User: What surface does the binder cover on this (2Fe-2S) ferredoxin domain-containing protein from Myxococcales?

Target: MNPARRPRAHLFVCENRREGSPLGPGCGGRGEAVFAELKREVGQRGLTYDVWVTRTRCLGVCPAVGTAVAIYPRGGLLTEVVASDAAALLRRAHEENV

Starting binder: SMERNLEVLLRVVRAVFEMADERGAGIVGEALRLFREGRPPSEVIRTLERAYRRVVEEHPPSDKVDDATAAFLFVKWELEDYERILAQ

The predicted pose of the binder on its target:
Amino acid sequence: MNPARRPRAHLFVCENRREGSPLGPGCGGRGEAVFAELKREVGQRGLTYDVWVTRTRCLGVCPAVGTAVAIYPRGGLLTEVVASDAAALLRRAHEENV
Amino acid sequence: SMERNLEVLLRVVRAVFEMADERGAGIVGEALRLFREGRPPSEVIRTLERAYRRVVEEHPPSDKVDDATAAFLFVKWELEDYERILAQ
């Protein structure tokens, strides 16, 4: 067992659920899709130890389309993020924090 | 600014903790208040450690606890960087 290694980037994906069950077209369902796709892309690219993706509640911005994603240390707060944006988000997070 | 980025990150960490443990999230809120008041980063980190300890002691392993762990470790490392910059 090794100590946790500091990632180069950390993405926080808003999954502001309203009811806790499988969500309809609301914000939570959109966030779950983005989170799942980001985790898949991280795994496929072998970046699991370099890029962390974490679920969160409200980030202070609640878009009508997609969800909000915050990228740390650099990359900003992005809104209207949909699952198809996952690869571009990952590239942004990686390149901003090499 | 670094201070503004850290303040927002602490709010994000509080939101992550809200998914795992409401009282733990309250302690992150205390850490955020200390940061806003300009308290030393070490004091902010110690408060976050209290929040994290509560989460791991009060809850079985879960995705929510894992998320809180990741958020805690990350913000701790960011605050340690900030502390080093302040010391220069």

Reply: It covers a patch of strands and neighboring loops. Binder helix 1 lies over the target's Phe12, Leu59 and Tyr72, while helix 4 crosses its Trp52 and reaches Arg6 and Arg55. All structures and outcomes here are predicted, not measured. Each candidate is compared with the template, the best design so far.

User: What does Ala70 to Glu do in binder helix 4?

Reply: It is predicted to impair binding. Glu keeps alanine's contact with target Trp52 and adds a hydrogen bond to Thr54, but that probably cannot repay the cost of partly burying a charge.

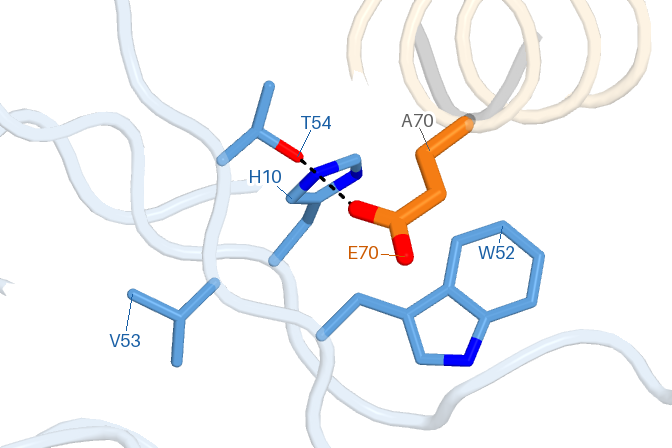
Ala70 to Glu beside target His10, Trp52, Val53 and Thr54, with the old side chain gray, the new one orange and target residues blue. Only one of the repeated predictions is pictured each time, with dashes for its possible hydrogen bonds; the text follows the consensus of the predictions, so the two can differ.

User: And Arg84 to Leu, further along that helix?

Reply: It is predicted to be tolerated, with no real change. Arg84 lies near the like-charged target Arg6, whereas Leu makes no lasting contact, so the repulsion seems to matter little. The template stays.

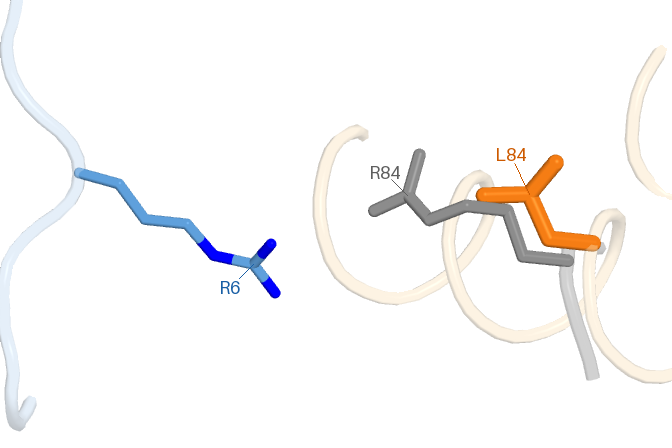
Arg84 to Leu near target Arg6.

User: What about Val8 to Arg in helix 1 with Asp67 to Thr in helix 4?

Reply: Predicted affinity is lower. Arg, like Val, only grazes target Tyr72. Thr still touches target Thr54 but loses aspartate's salt bridge to Arg55, and binder Asp63 and Trp77 each lose a contact. The missing charge is a plausible cause, though the edits are not separated.

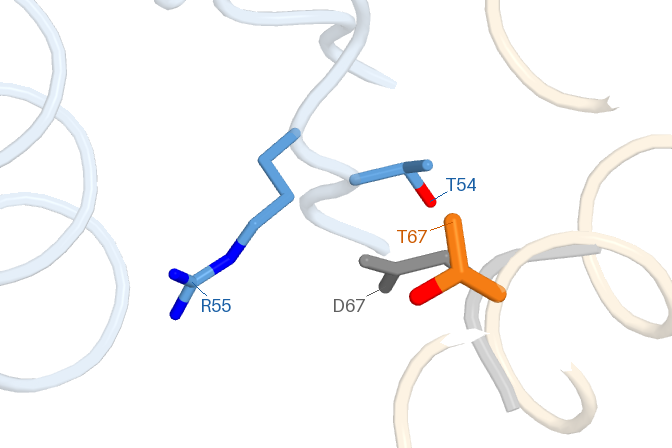
Asp67 to Thr beside target Thr54 and Arg55.

User: Asp67 to Trp with Trp77 to Tyr, both in helix 4?

Reply: The modelled interface deteriorates sharply, and the binder cannot be placed reliably. The pair removes the salt bridge to target Arg55 and shrinks a ring that spans target Ala4 to Pro7 and Trp52. Either loss could matter.

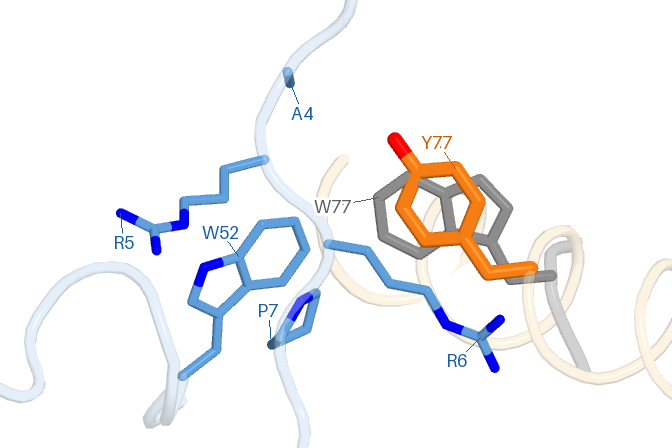
Trp77 to Tyr beside target Ala4, Arg5, Arg6, Pro7 and Trp52.

User: How do Asp67 to Ser and Ala70 to Gly fare together?

Reply: They are predicted to be damaging. Ser loses target Arg55 and only brushes Thr54, while Gly scarcely reaches Trp52. Binder Asp63 and Leu73 also lose packing, suggesting that the smaller residues loosen this stretch of helix 4.

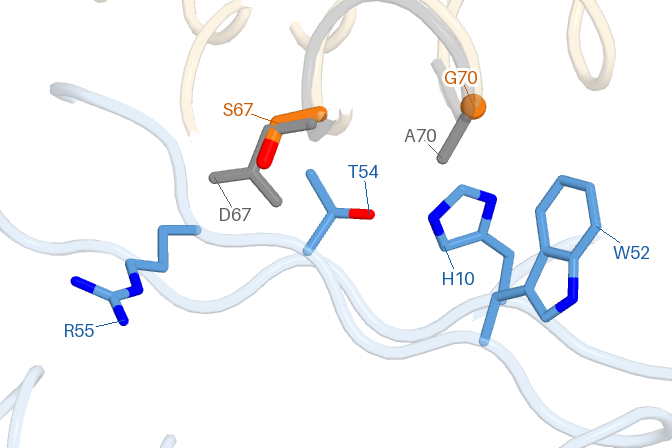
Asp67 to Ser and Ala70 to Gly beside target His10, Trp52, Thr54 and Arg55.

User: What happens with Asp63 to Gln, earlier in helix 4?

Reply: Predicted affinity falls. Gln still rests against target Arg55 but, being neutral, cannot keep the salt bridge, and binder Trp77 loses touch with target Ala4. This single edit suggests that the charge itself is useful.

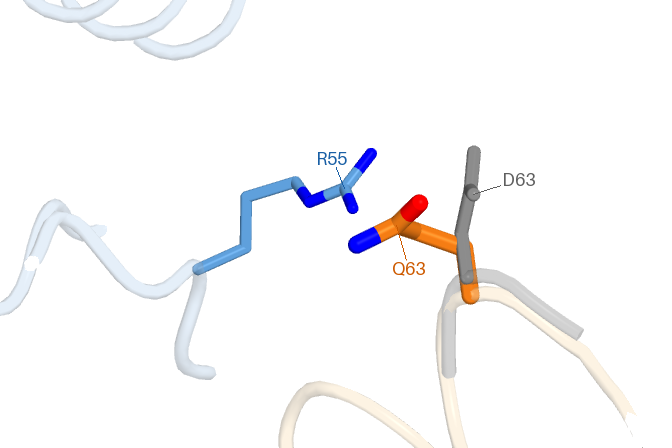
Asp63 to Gln beside target Arg55.

User: And Val12 to Glu in helix 1?

Reply: It is predicted to impair binding severely. Val nestles against target Phe12 and Leu59. Glu keeps Leu59 and hydrogen-bonds to Tyr72, but gives up Phe12. A carboxylate probably sheds too much water in this oily spot.

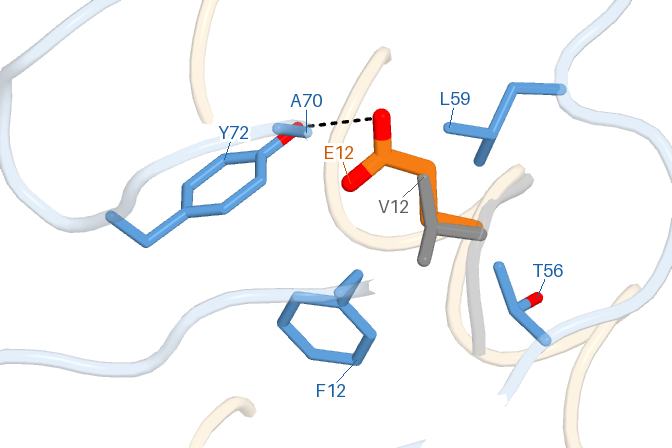
Val12 to Glu among target Phe12, Thr56, Leu59, Ala70 and Tyr72.

User: What does Val8 to Phe do?

Reply: The modelled interface improves, and this candidate becomes the template. Val just skims target Tyr72, while Phe extends to Leu59 and Leu77 too. The contacts are light, but the ring may shelter more of this nonpolar patch.

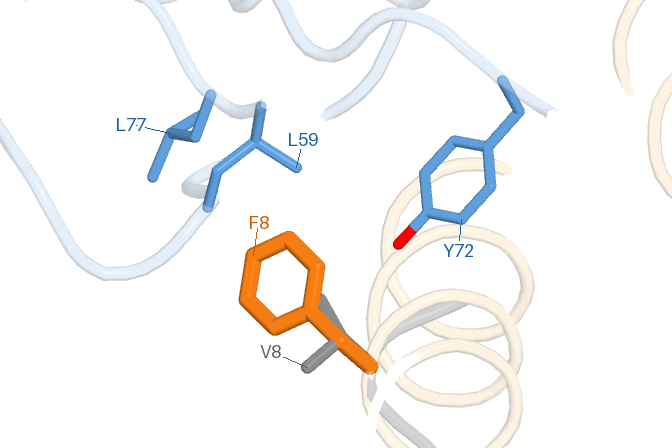
Val8 to Phe beside target Leu59, Tyr72 and Leu77.

User: Ala70 to Gly with Leu73 to Asn, in helix 4?

Reply: Predicted affinity is lower. Gly again makes only faint contact with target His10 and Trp52, and Asn meets Trp52 with a polar group where Leu offers hydrocarbon. Both edits could weaken the cover over that ring, or the helix itself.

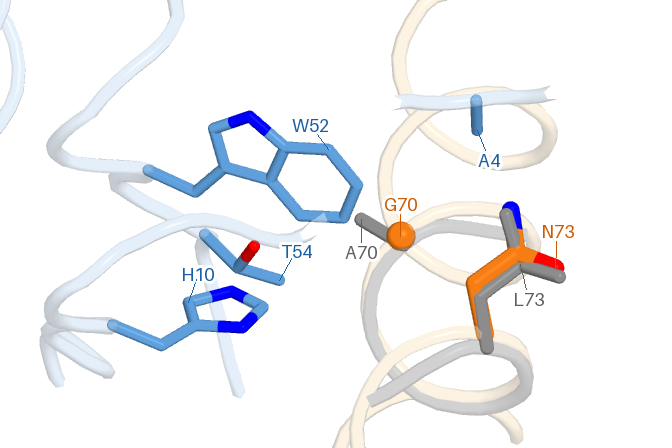
Ala70 to Gly and Leu73 to Asn near target Ala4, His10, Trp52 and Thr54.

User: What about Phe8 to Ile?

Reply: It is predicted to be highly damaging. Ile loses target Leu59 and Leu77, keeping just a glancing contact with Tyr72. Reach seems to count beyond hydrophobicity, though such light contacts do not fully explain so large a drop.

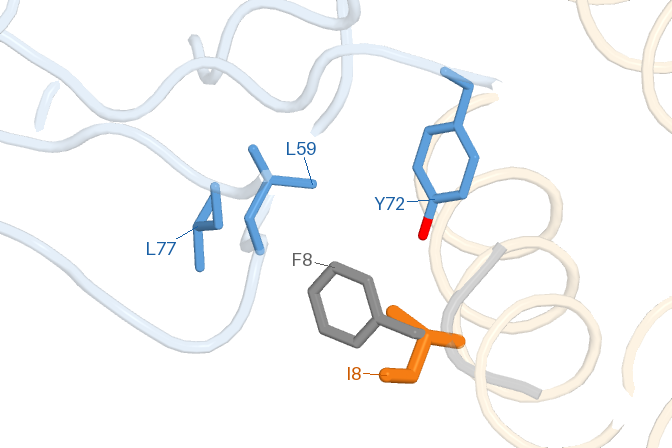
Phe8 to Ile beside target Leu59, Tyr72 and Leu77.

User: And Ala15 to Ile in helix 1?

Reply: The modelled interface deteriorates greatly. Ala sits close enough to target Arg57 for a hydrogen bond between their backbones. Ile still touches Arg57, but that bond disappears, as does one from binder Val16 to target Thr56. The branched side chain probably holds the helix away.

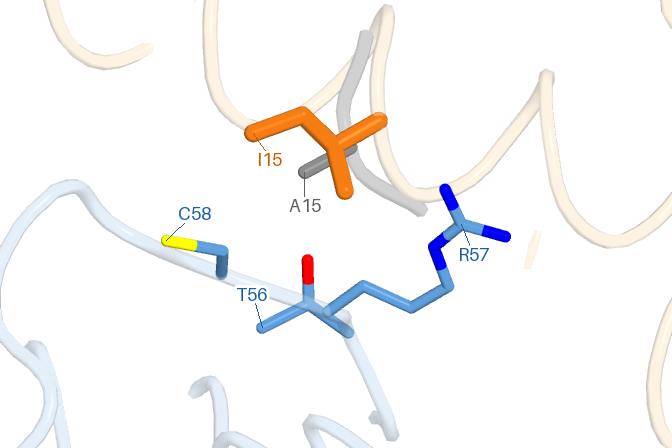
Ala15 to Ile beside target Thr56, Arg57 and Cys58.

User: Leu9 to Phe with Glu18 to Asp, in the same helix?

Reply: The pair is predicted to impair binding. Phe keeps leucine's contacts with target Phe12 and Tyr72, and Asp turns a faint touch on target Arg57 into a salt bridge and hydrogen bond. Binder Asn5 and Phe74 gain contacts, while Asp67 loses packing against target Arg55. These changes do not readily explain the decline.

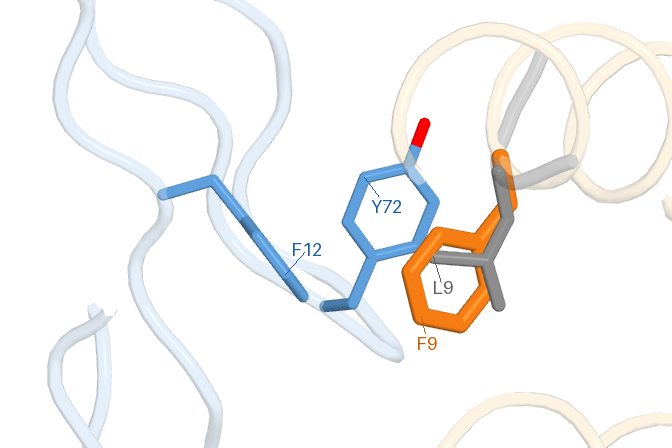
Leu9 to Phe beside target Phe12 and Tyr72.

User: What about Leu9 to Glu with Ala71 to Leu in helix 4?

Reply: Predicted affinity is far lower, and no dependable binding arrangement emerges. Glu replaces a nonpolar partner of target Phe12 and Tyr72, while Leu adds bulk where Ala lightly meets target His10 and Phe12. Buried charge, crowding or both may be responsible.

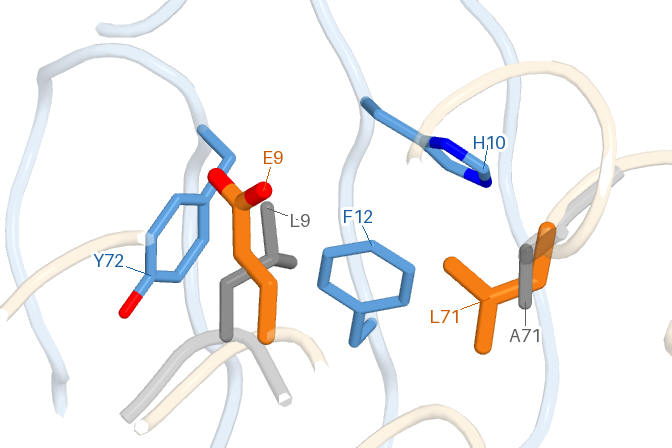
Leu9 to Glu and Ala71 to Leu beside target His10, Phe12 and Tyr72.

User: How do Glu18 to Gln and Ala70 to Leu fare?

Reply: They are predicted to be advantageous, and both join Phe8 in the template. Gln settles against target Arg57, which Glu only grazes, and Leu extends alanine's contact with Trp52 to Thr54. Binder Asp67 trades packing on target Arg55 for a hydrogen bond to its backbone, while binder Val16 loses some contacts. Fuller packing may explain the gain, but neither edit can be credited alone.

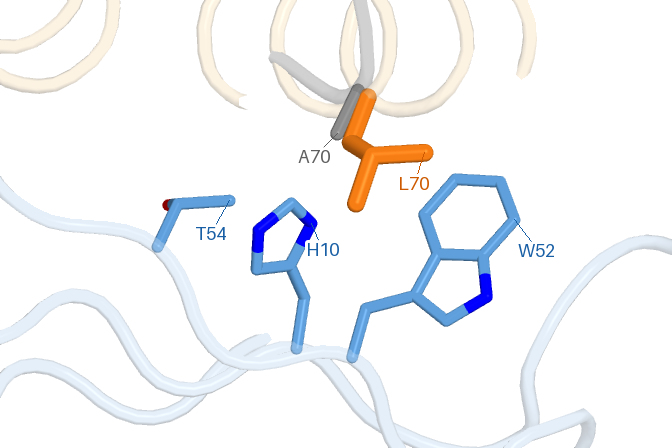
Ala70 to Leu beside target His10, Trp52 and Thr54.

User: And Gln18 to Tyr?

Reply: Predicted affinity drops. Tyr lies against target Arg57 as Gln does, and binder Val16, Asp63 and Asp67 even regain contacts, so the contacts leave this result unexplained.

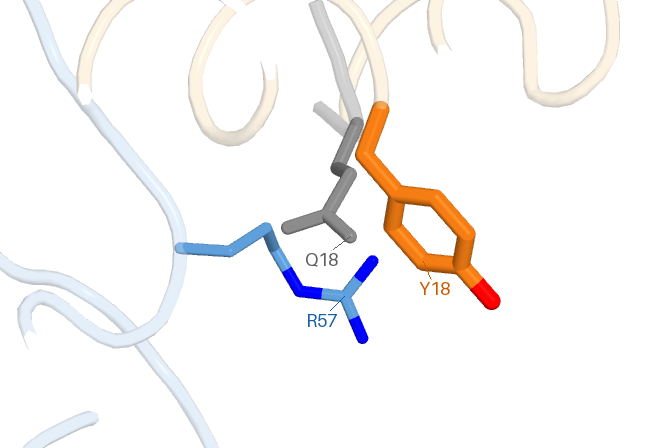
Gln18 to Tyr beside target Arg57.

User: What does Asp67 to Ile do?

Reply: It is predicted to impair binding drastically, leaving the binder's position uncertain. Asp touches target Thr54 and holds Arg55 through both a salt bridge and a hydrogen bond to its backbone. An Ile side chain can form neither bond, which likely removes an anchor.

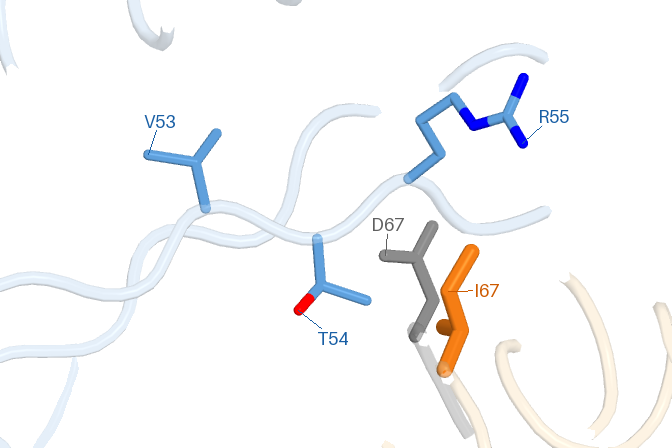
Asp67 to Ile beside target Val53, Thr54 and Arg55.

User: Which design comes out best overall?

Reply: The one carrying Val8 to Phe, Glu18 to Gln and Ala70 to Leu. Its predicted binding is far better than the starting binder's, and its interface is modelled with confidence.

Final binder: SMERNLEFLLRVVRAVFQMADERGAGIVGEALRLFREGRPPSEVIRTLERAYRRVVEEHPPSDKVDDATLAFLFVKWELEDYERILAQ

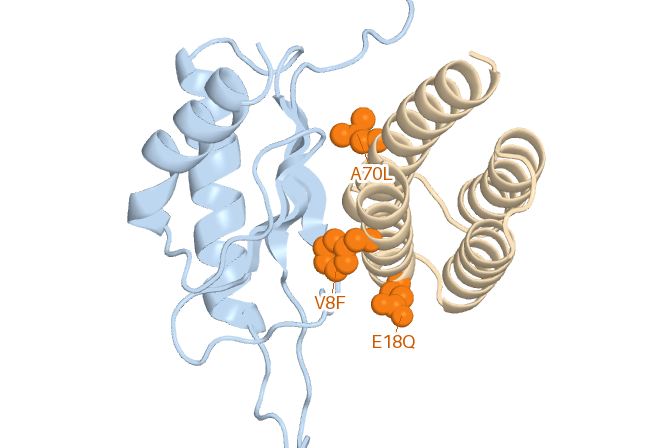
The whole final complex, with the target pale blue, the binder pale orange and side chains that differ from the start as orange spheres.

User: So what does this target want from a binder?

Reply: On helix 1, the predictions favor nonpolar Leu9, Val12 and Val16 around target Phe12, an aromatic Phe8 beside target Tyr72, and a small Ala15 against target Arg57. Gln suits position 18 better than Tyr.

On helix 4, they favor acidic Asp63 and Asp67 facing target Arg55, with Leu70 and Leu73 covering target Trp52. Binder Phe74 and Trp77 rest on the loop around target Pro7, and binder Glu78 and Asp81 pair with target Arg6, though none of these is tested alone. Position 84 seems permissive.

The predictions disfavor acidic residues at binder positions 12 and 70, Ile at 8 or 15, and loss of either aspartate at 63 or 67. An added hydrogen bond does not appear to make up for placing a charge on a nonpolar patch.